# Reshaping a Nanobody Interface, One Trial at a Time

The target is a putative Zn-dependent peptidase from Candidatus Hepatoplasma crinochetorum.

Target sequence: MENFRRIFMSKNSLILLAKGDVEIAAQIFNYEQIREIRADLKKFEVKILMNYDESYYRVFSVNPKDQTEEELKKAEDEIIKFHANLVNASMKLTPDEVKKIQKLQKEQREQ

Starting nanobody, numbered sequentially from its first residue: DVQLQASGGGSVQAGGSLRLSCVASQNISSIEAMGWYRQVPGSQRERVALIYGSIPFYAGSVEGRFTISRDNAKNSIYLQMNNLKPEDSAVYYCRAQTSGFYWGQGTQVTVSS

The structures are computed, and so are the binding outcomes, which rest on interface scores taken from predicted structures and not on any measurement.

## Trial 1: Leu50 to Val and Ser99 to Tyr

The first trial paired two substitutions in the starting design, which served as the template: Leu50 to Val in CDR2 and Ser99 to Tyr in CDR3. The variant ranked worse, so the template stayed as it was. In the template, Leu50 lay against the target's Leu93, and Val50 still did. Ser99 had come only marginally near the target's Glu36, while Tyr99 made equally marginal approaches to Ile37 and His83. One plausible reason for the lower rank is that valine, being smaller than leucine, buries less greasy surface against Leu93. The two substitutions were made together, however, so neither can be blamed alone.

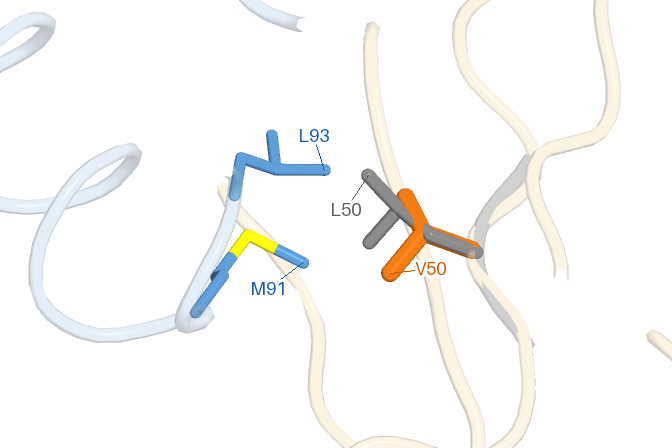
Leu50 to Val, with the old side chain in gray, the new one in orange and the target's Met91 and Leu93 in blue. Throughout, dashed lines are the polar contacts of just the one model drawn; the text follows the consensus of the predictions, so the two can differ.

## Trial 2: Phe57 to Ser

A single substitution in CDR2 replaced Phe57 with Ser, again in the starting design. Predicted affinity fell far below the template's, and the substitution was dropped. Phe57 had touched the target's Leu93, Glu97 and Ile101, covering two hydrophobic side chains and the flank of an acidic one. With Ser57 the model no longer settled on a reliable placement of the binder, so no new contacts can be read from it. The likely cause is the loss of a large aromatic side chain, which a small polar one could not replace in this setting.

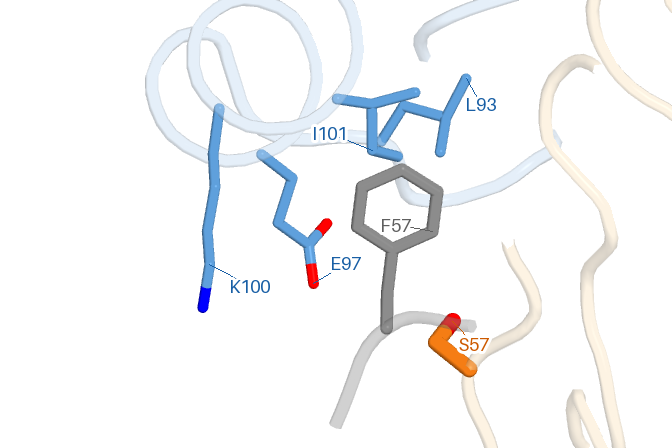
Phe57 to Ser, shown with the target's Leu93, Glu97, Lys100 and Ile101.

## Trial 3: Ala33 to Met, Ile55 to Phe and Phe57 to Ser

This trial combined three substitutions in the starting design: Ala33 to Met in CDR1, and Ile55 to Phe and Phe57 to Ser in CDR2. The combination scored far above the template and replaced it. Ala33 had made only slight contact with the target's Met91, whereas Met33 lay against both Met91 and Leu93. Ile55 had reached Leu104 alone; Phe55 covered Lys100, Ile101 and Leu104. Ser57 gave up the broad contacts of Phe57 but formed a hydrogen bond with the target's Glu97. Nearby, the binder's Leu50 also met Glu97, and its Tyr52 extended to Leu104 and Gln105.

The same serine had done badly alone, so its value appears to depend on its surroundings. A reasonable inference is that the larger hydrophobic side chains at 33 and 55 made up for the lost phenylalanine, though the trial does not separate their shares.

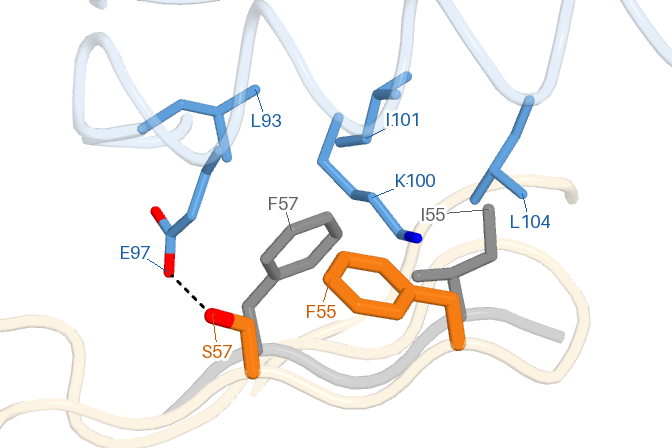
Ile55 to Phe and Phe57 to Ser, shown with the target's Leu93, Glu97, Lys100, Ile101 and Leu104.

## Trial 4: Tyr52 to Arg and Pro56 to Ile

Two CDR2 substitutions were added to the new template, Tyr52 to Arg and Pro56 to Ile. Predicted affinity rose, and both were carried forward. The contacts do not explain the gain. Tyr52 had touched the target's Ile101, Leu104 and Gln105, with a hydrogen bond to Gln105; Arg52 kept only the contact with Ile101. Residue 56 had no lasting contact with the target before or after. Around them, the binder's Leu50 exchanged Glu97 for Met91, Phe55 gained Glu97, and Met33 lost Leu93. Which of the two substitutions mattered is left open here.

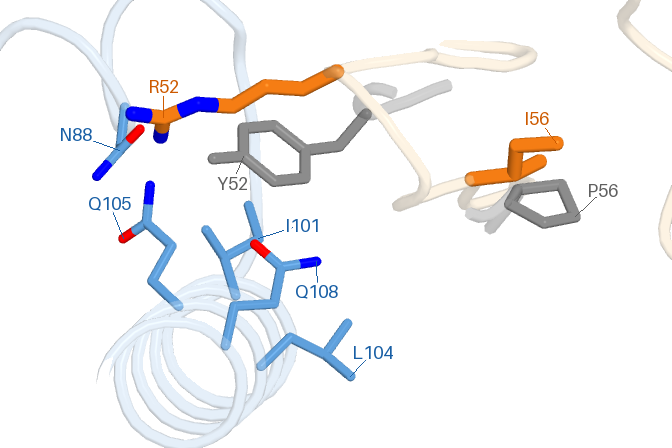
Tyr52 to Arg and Pro56 to Ile, shown with the target's Asn88, Ile101, Leu104, Gln105 and Gln108.

## Trial 5: Gly100 to Tyr and Phe101 to Glu

Attention moved to neighboring CDR3 positions, with Gly100 to Tyr and Phe101 to Glu. The pair ranked far lower than the template and was rejected. Gly100 had only grazed the target's Arg35 and Glu36. Phe101 was much more deeply involved: its side chain sat among Ile34, Ile37, Val87, Ser90 and Met91, while its backbone bonded to the backbone of Arg35. The variant had no dependable placement on the target. A charged glutamate is probably a poor occupant of such a largely hydrophobic site, although the bulky tyrosine beside it may also have contributed.

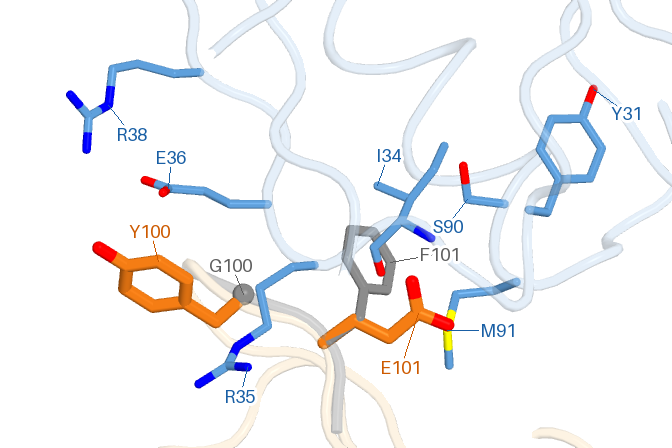
Gly100 to Tyr and Phe101 to Glu, shown with the target's Tyr31, Ile34, Arg35, Glu36, Arg38, Ser90 and Met91.

## Trial 6: Met33 to Ser, Ser57 to Phe and Thr98 to Leu

Three substitutions came together: Met33 to Ser in CDR1, Ser57 to Phe in CDR2 and Thr98 to Leu in CDR3. The result scored far below the template, which was kept. Met33 had rested on the target's Met91, and Ser57 had held its hydrogen bond to Glu97. Thr98 had made no lasting contact. The variant's position on the target could not be modelled reliably. Replacing methionine with a small polar serine probably weakened the hydrophobic contact with Met91, but the trial cannot apportion the loss among the three.

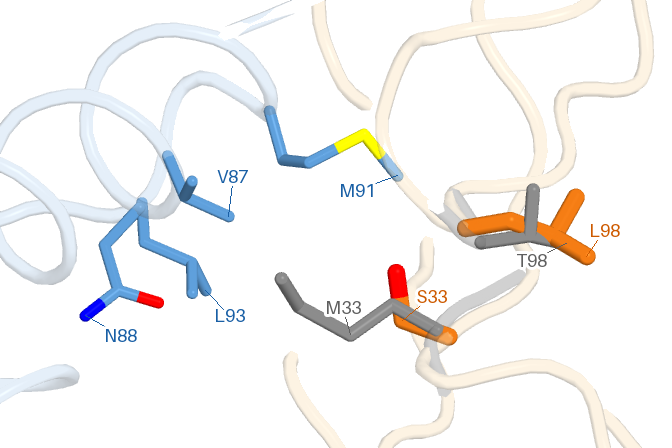
Met33 to Ser and Thr98 to Leu, shown with the target's Val87, Asn88, Met91 and Leu93.

## Trial 7: Tyr58 to Val

Tyr58, at the end of CDR2, was replaced with Val. The variant ranked level with the template, which was retained. Tyr58 had made no more than fleeting contact with the target's Glu97, and Val58 made none that lasted. Since so little contact was at stake, an unchanged prediction is unsurprising.

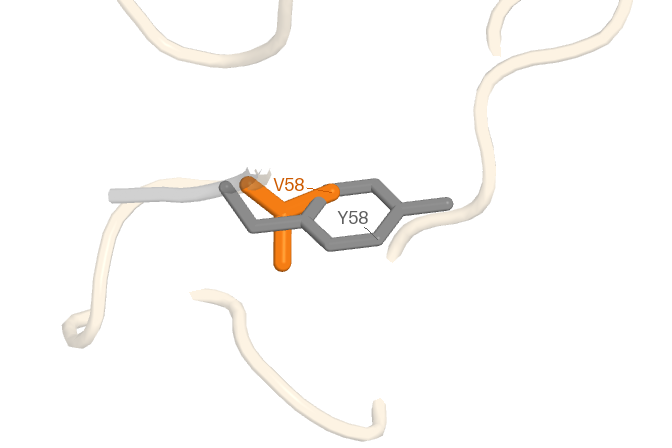
Tyr58 to Val, a position with no target residue close enough to be drawn.

## Trial 8: Phe55 to Leu and Phe101 to Ile

Two phenylalanines were exchanged for aliphatic residues, Phe55 to Leu in CDR2 and Phe101 to Ile in CDR3. Predicted affinity dropped far below that of the template, and neither substitution was kept. Phe55 had covered the target's Glu97 and Ile101, and Phe101 had filled the site formed by Ile34, Ile37, Val87, Ser90 and Met91. No trustworthy placement emerged for the variant. Both replacements are still hydrophobic, so the result hints that greasiness alone is not enough and that the size or aromatic character of phenylalanine matters at one or both positions.

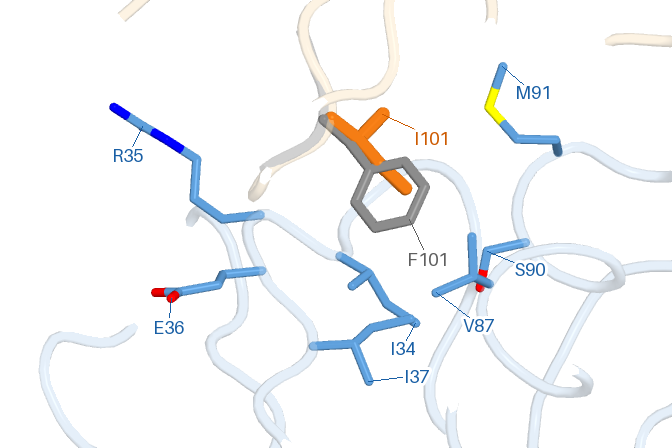
Phe101 to Ile, shown with the target's Ile34, Arg35, Glu36, Ile37, Val87, Ser90 and Met91.

## Trial 9: Arg52 to Ile, Phe55 to Asp and Gln97 to Val

This trial changed Arg52 to Ile and Phe55 to Asp in CDR2, along with Gln97 to Val in CDR3. It ranked far worse, and the template stood. Not every local contact was lost. Ile52 touched the target's Glu97, Lys100 and Ile101, where Arg52 had touched only Ile101, and Asp55 formed a salt bridge with Lys100. Val97, however, kept Val87 and lost Met91. The whole binder also shifted: its Gln44 lost contact with the target's Asn12 and Asn30, and the backbone of its Arg45 lost a hydrogen bond to Glu32. The new salt bridge apparently did not repay these losses, though the three substitutions cannot be judged separately.

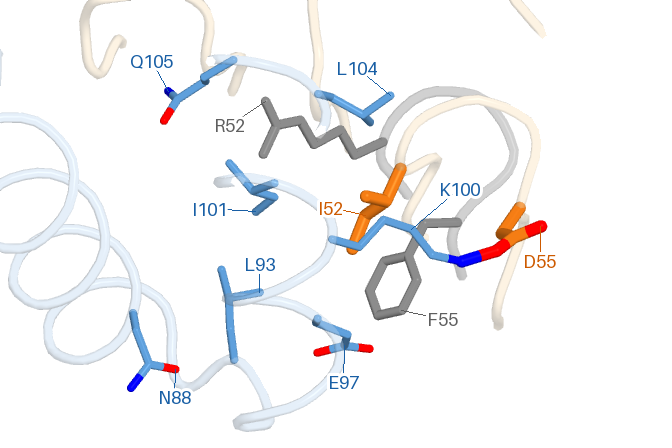
Arg52 to Ile and Phe55 to Asp, shown with the target's Asn88, Leu93, Glu97, Lys100, Ile101, Leu104 and Gln105.

## Trial 10: Arg52 to Tyr

Here Arg52 alone was returned to Tyr, the residue of the starting design, with Ile56 left in place. The variant scored far below the template, so Arg52 remained. Tyr52 regained contact with the target's Leu104 and Gln105, including the hydrogen bond to Gln105, and kept Ile101. Elsewhere, the binder's Arg47 lost its contact with the side chain of Lys92, while Leu50 and Gln97 both lost Met91. Those losses may outweigh the local gains, but the contacts give no firm explanation. What the trial does isolate is a strong predicted preference for arginine over tyrosine at 52 in this template.

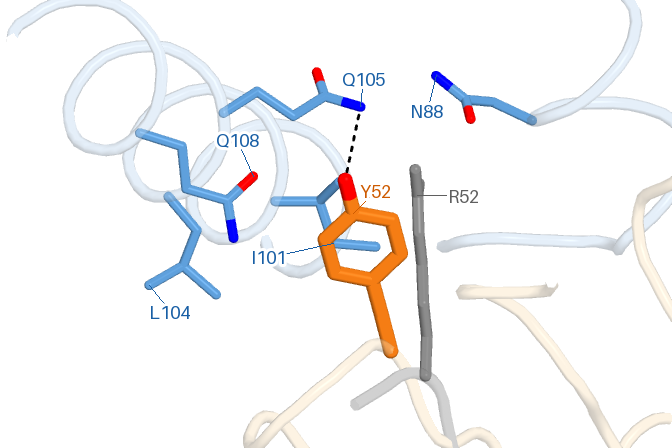
Arg52 to Tyr, shown with the target's Asn88, Ile101, Leu104, Gln105 and Gln108.

## Trial 11: Arg95 to Glu

In CDR3, Arg95 was replaced with Glu. Predicted affinity fell far below the template's, and the substitution was discarded. The side chain of Arg95 had formed hydrogen bonds with the target's backbone at Tyr31 and Ser90 and had also rested on Met91. With Glu95 the binder no longer had a reliable modelled position. Glutamate is shorter and carries the opposite charge, so it was probably unable to stand in for arginine in those hydrogen bonds.

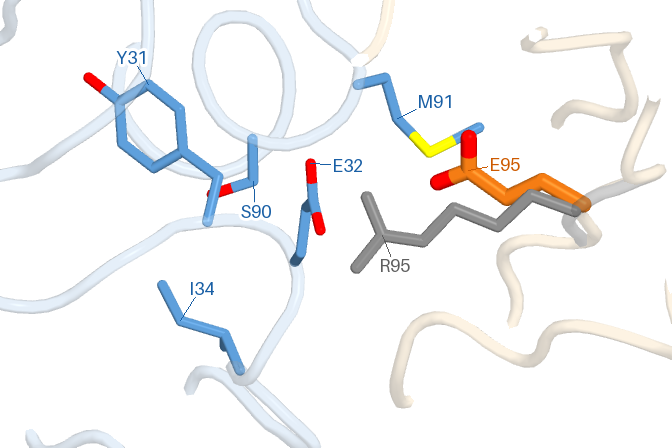
Arg95 to Glu, shown with the target's Tyr31, Glu32, Ile34, Ser90 and Met91.

## Trial 12: Gln97 to Tyr

Another single CDR3 substitution turned Gln97 into Tyr. It ranked higher than the template and became the new one. Both residues touched the same two target side chains, Val87 and Met91, so the gain did not come from reaching a new partner. The likelier reason is that tyrosine's large aromatic ring suits these hydrophobic neighbors better than glutamine's polar chain.

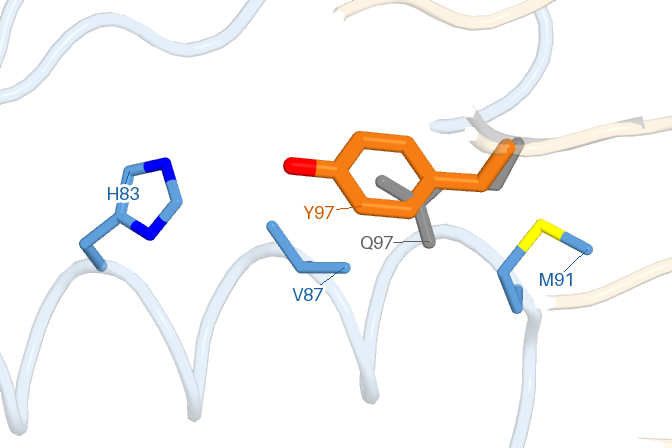
Gln97 to Tyr, shown with the target's His83, Val87 and Met91.

## Trial 13: Ile28 to Val and Thr98 to Ser

Two conservative substitutions were made in the template now carrying Tyr97: Ile28 to Val in CDR1 and Thr98 to Ser in CDR3. Predicted affinity was essentially unchanged, and the template was kept. Neither position had a lasting contact with the target before or after. The model did show a new salt bridge between the binder's Arg45 and the target's Glu32, but it brought no visible benefit in rank.

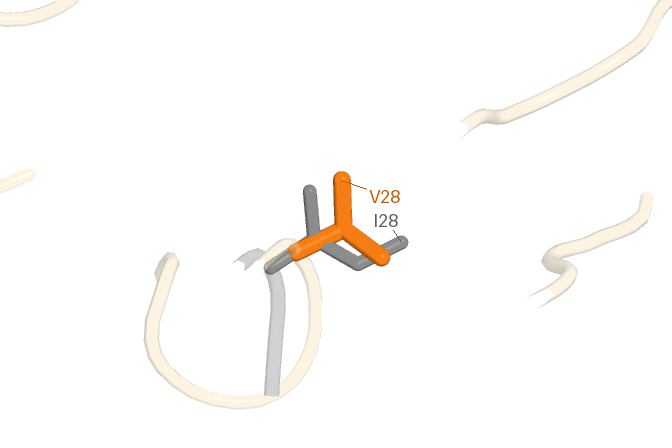
Ile28 to Val, a position with no target residue close enough to be drawn.

## Trial 14: Phe55 to His, Arg95 to Lys and Ser99 to Arg

This trial joined Phe55 to His in CDR2 with Arg95 to Lys and Ser99 to Arg in CDR3. The variant ranked below the template and was not adopted. His55 touched the target's Ile101 and Leu104, where Phe55 had touched Glu97 and Ile101. Lys95 kept the hydrogen bond to the backbone of Ser90 and the contact with Met91, but lost the bond to the backbone of Tyr31. Residue 99 merely skimmed Glu36 in either form. The lost hydrogen bond is a plausible contributor, since lysine keeps arginine's charge but has fewer groups able to form such bonds; the other two substitutions may also have played a part.

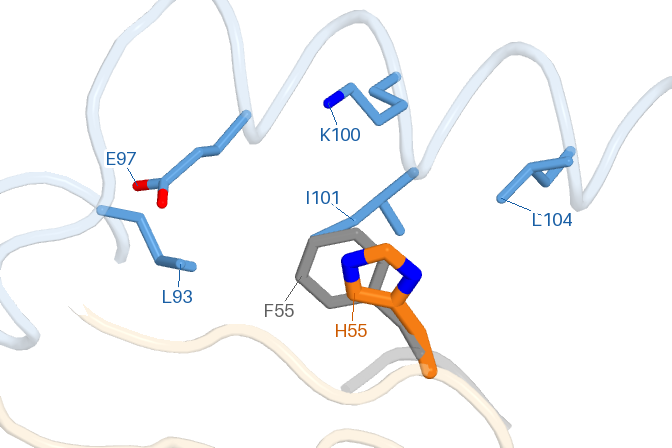
Phe55 to His, shown with the target's Leu93, Glu97, Lys100, Ile101 and Leu104.

## Trial 15: Ser57 to Glu and Phe101 to Asp

Two acidic residues were introduced, Ser57 to Glu in CDR2 and Phe101 to Asp in CDR3. The pair scored far below the template, which was left unchanged. Ser57 had been hydrogen-bonded to the target's Glu97, and Phe101 had occupied its mostly hydrophobic site near Ile34, Ile37, Val87 and Met91. The variant could not be placed with any assurance. Negative charge seems ill suited to both spots, beside an acidic residue in one case and among greasy ones in the other, but the two effects were not separated.

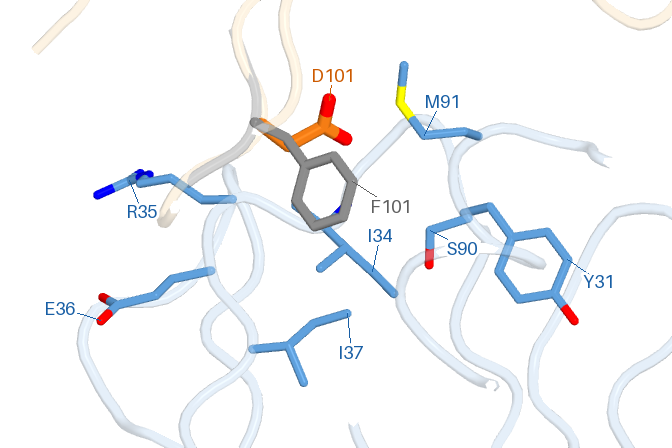
Phe101 to Asp, shown with the target's Tyr31, Ile34, Arg35, Glu36, Ile37, Ser90 and Met91.

## Trial 16: Ile28 to Val

Ile28 to Val was then tried without a partner. It ranked about even with the template, so Ile28 stayed. The side chain had no lasting contact with the target in either form. A new hydrogen bond from the binder's Arg95 to the backbone of the target's Ile34 appeared in the model without a matching rise in rank.

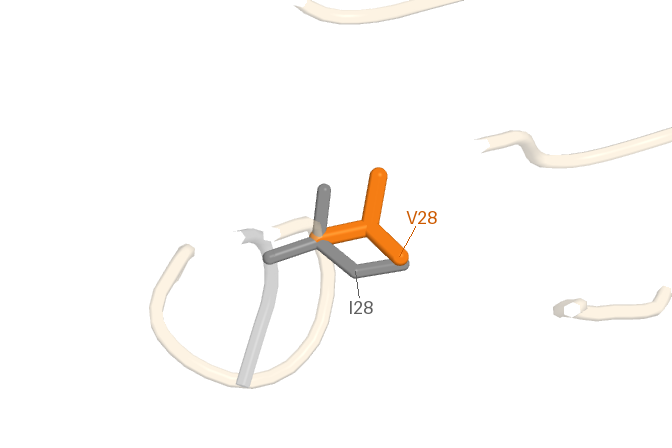
Ile28 to Val, with no target residue close enough to be drawn.

## The Resulting Design

The overall best was the template established by Gln97 to Tyr in trial 12. It carries Met33, Arg52, Phe55, Ile56, Ser57 and Tyr97, and it ranked far better than the starting design.

Final sequence: DVQLQASGGGSVQAGGSLRLSCVASQNISSIEMMGWYRQVPGSQRERVALIRGSFISYAGSVEGRFTISRDNAKNSIYLQMNNLKPEDSAVYYCRAYTSGFYWGQGTQVTVSS

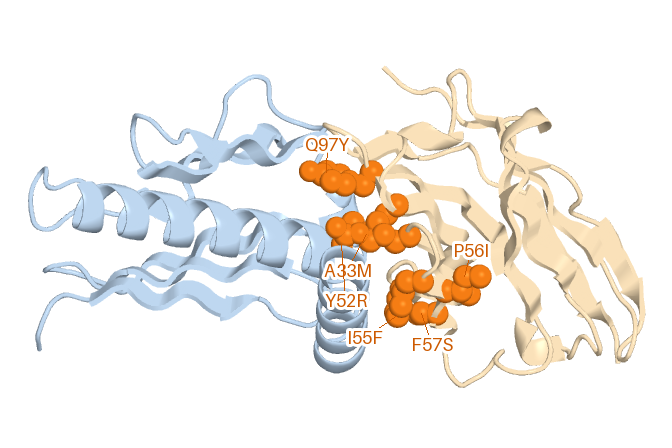
The whole final complex, with the target in pale blue, the binder in pale orange and the side chains that differ from the start as orange spheres.

## What This Target Wants from a Binder

The predictions favor a hydrophobic core with polar anchors around it. At 101, they favor phenylalanine among the target's Ile34, Ile37, Val87 and Met91; glutamate, aspartate and isoleucine all fared far worse there, though each was tried with another substitution. At 97, tyrosine is preferred over glutamine against Val87 and Met91, a result from a single substitution.

Position 95 calls for arginine, whose side chain bonds to the target's backbone at Tyr31 and Ser90. Glutamate alone was strongly disfavored, and lysine appeared only in a losing combination. Position 52 also favors arginine: tyrosine alone did far worse despite touching more of the target nearby, a reminder that counting local contacts can mislead.

Phenylalanine at 55 and methionine at 33 belong to the winning combination, and every replacement tried afterward sat in a losing one. Serine at 57 can bond to the target's Glu97, but it was predicted to help only alongside those two partners. Leucine at 50 is a sensible default, with valine tested only in company.

Framework residues Tyr37, Gln44, Arg45, Arg47 and Trp103 also contact the target in the final model. They were never varied, so keeping them is prudent but untested. Positions 28 and 58 tolerated valine with little predicted effect, and the separate contribution of Ile56 remains unknown.

The main things to avoid are acidic side chains at 95 and, with less certainty, at 57 and 101, along with the loss of large hydrophobic side chains where the target itself is greasy.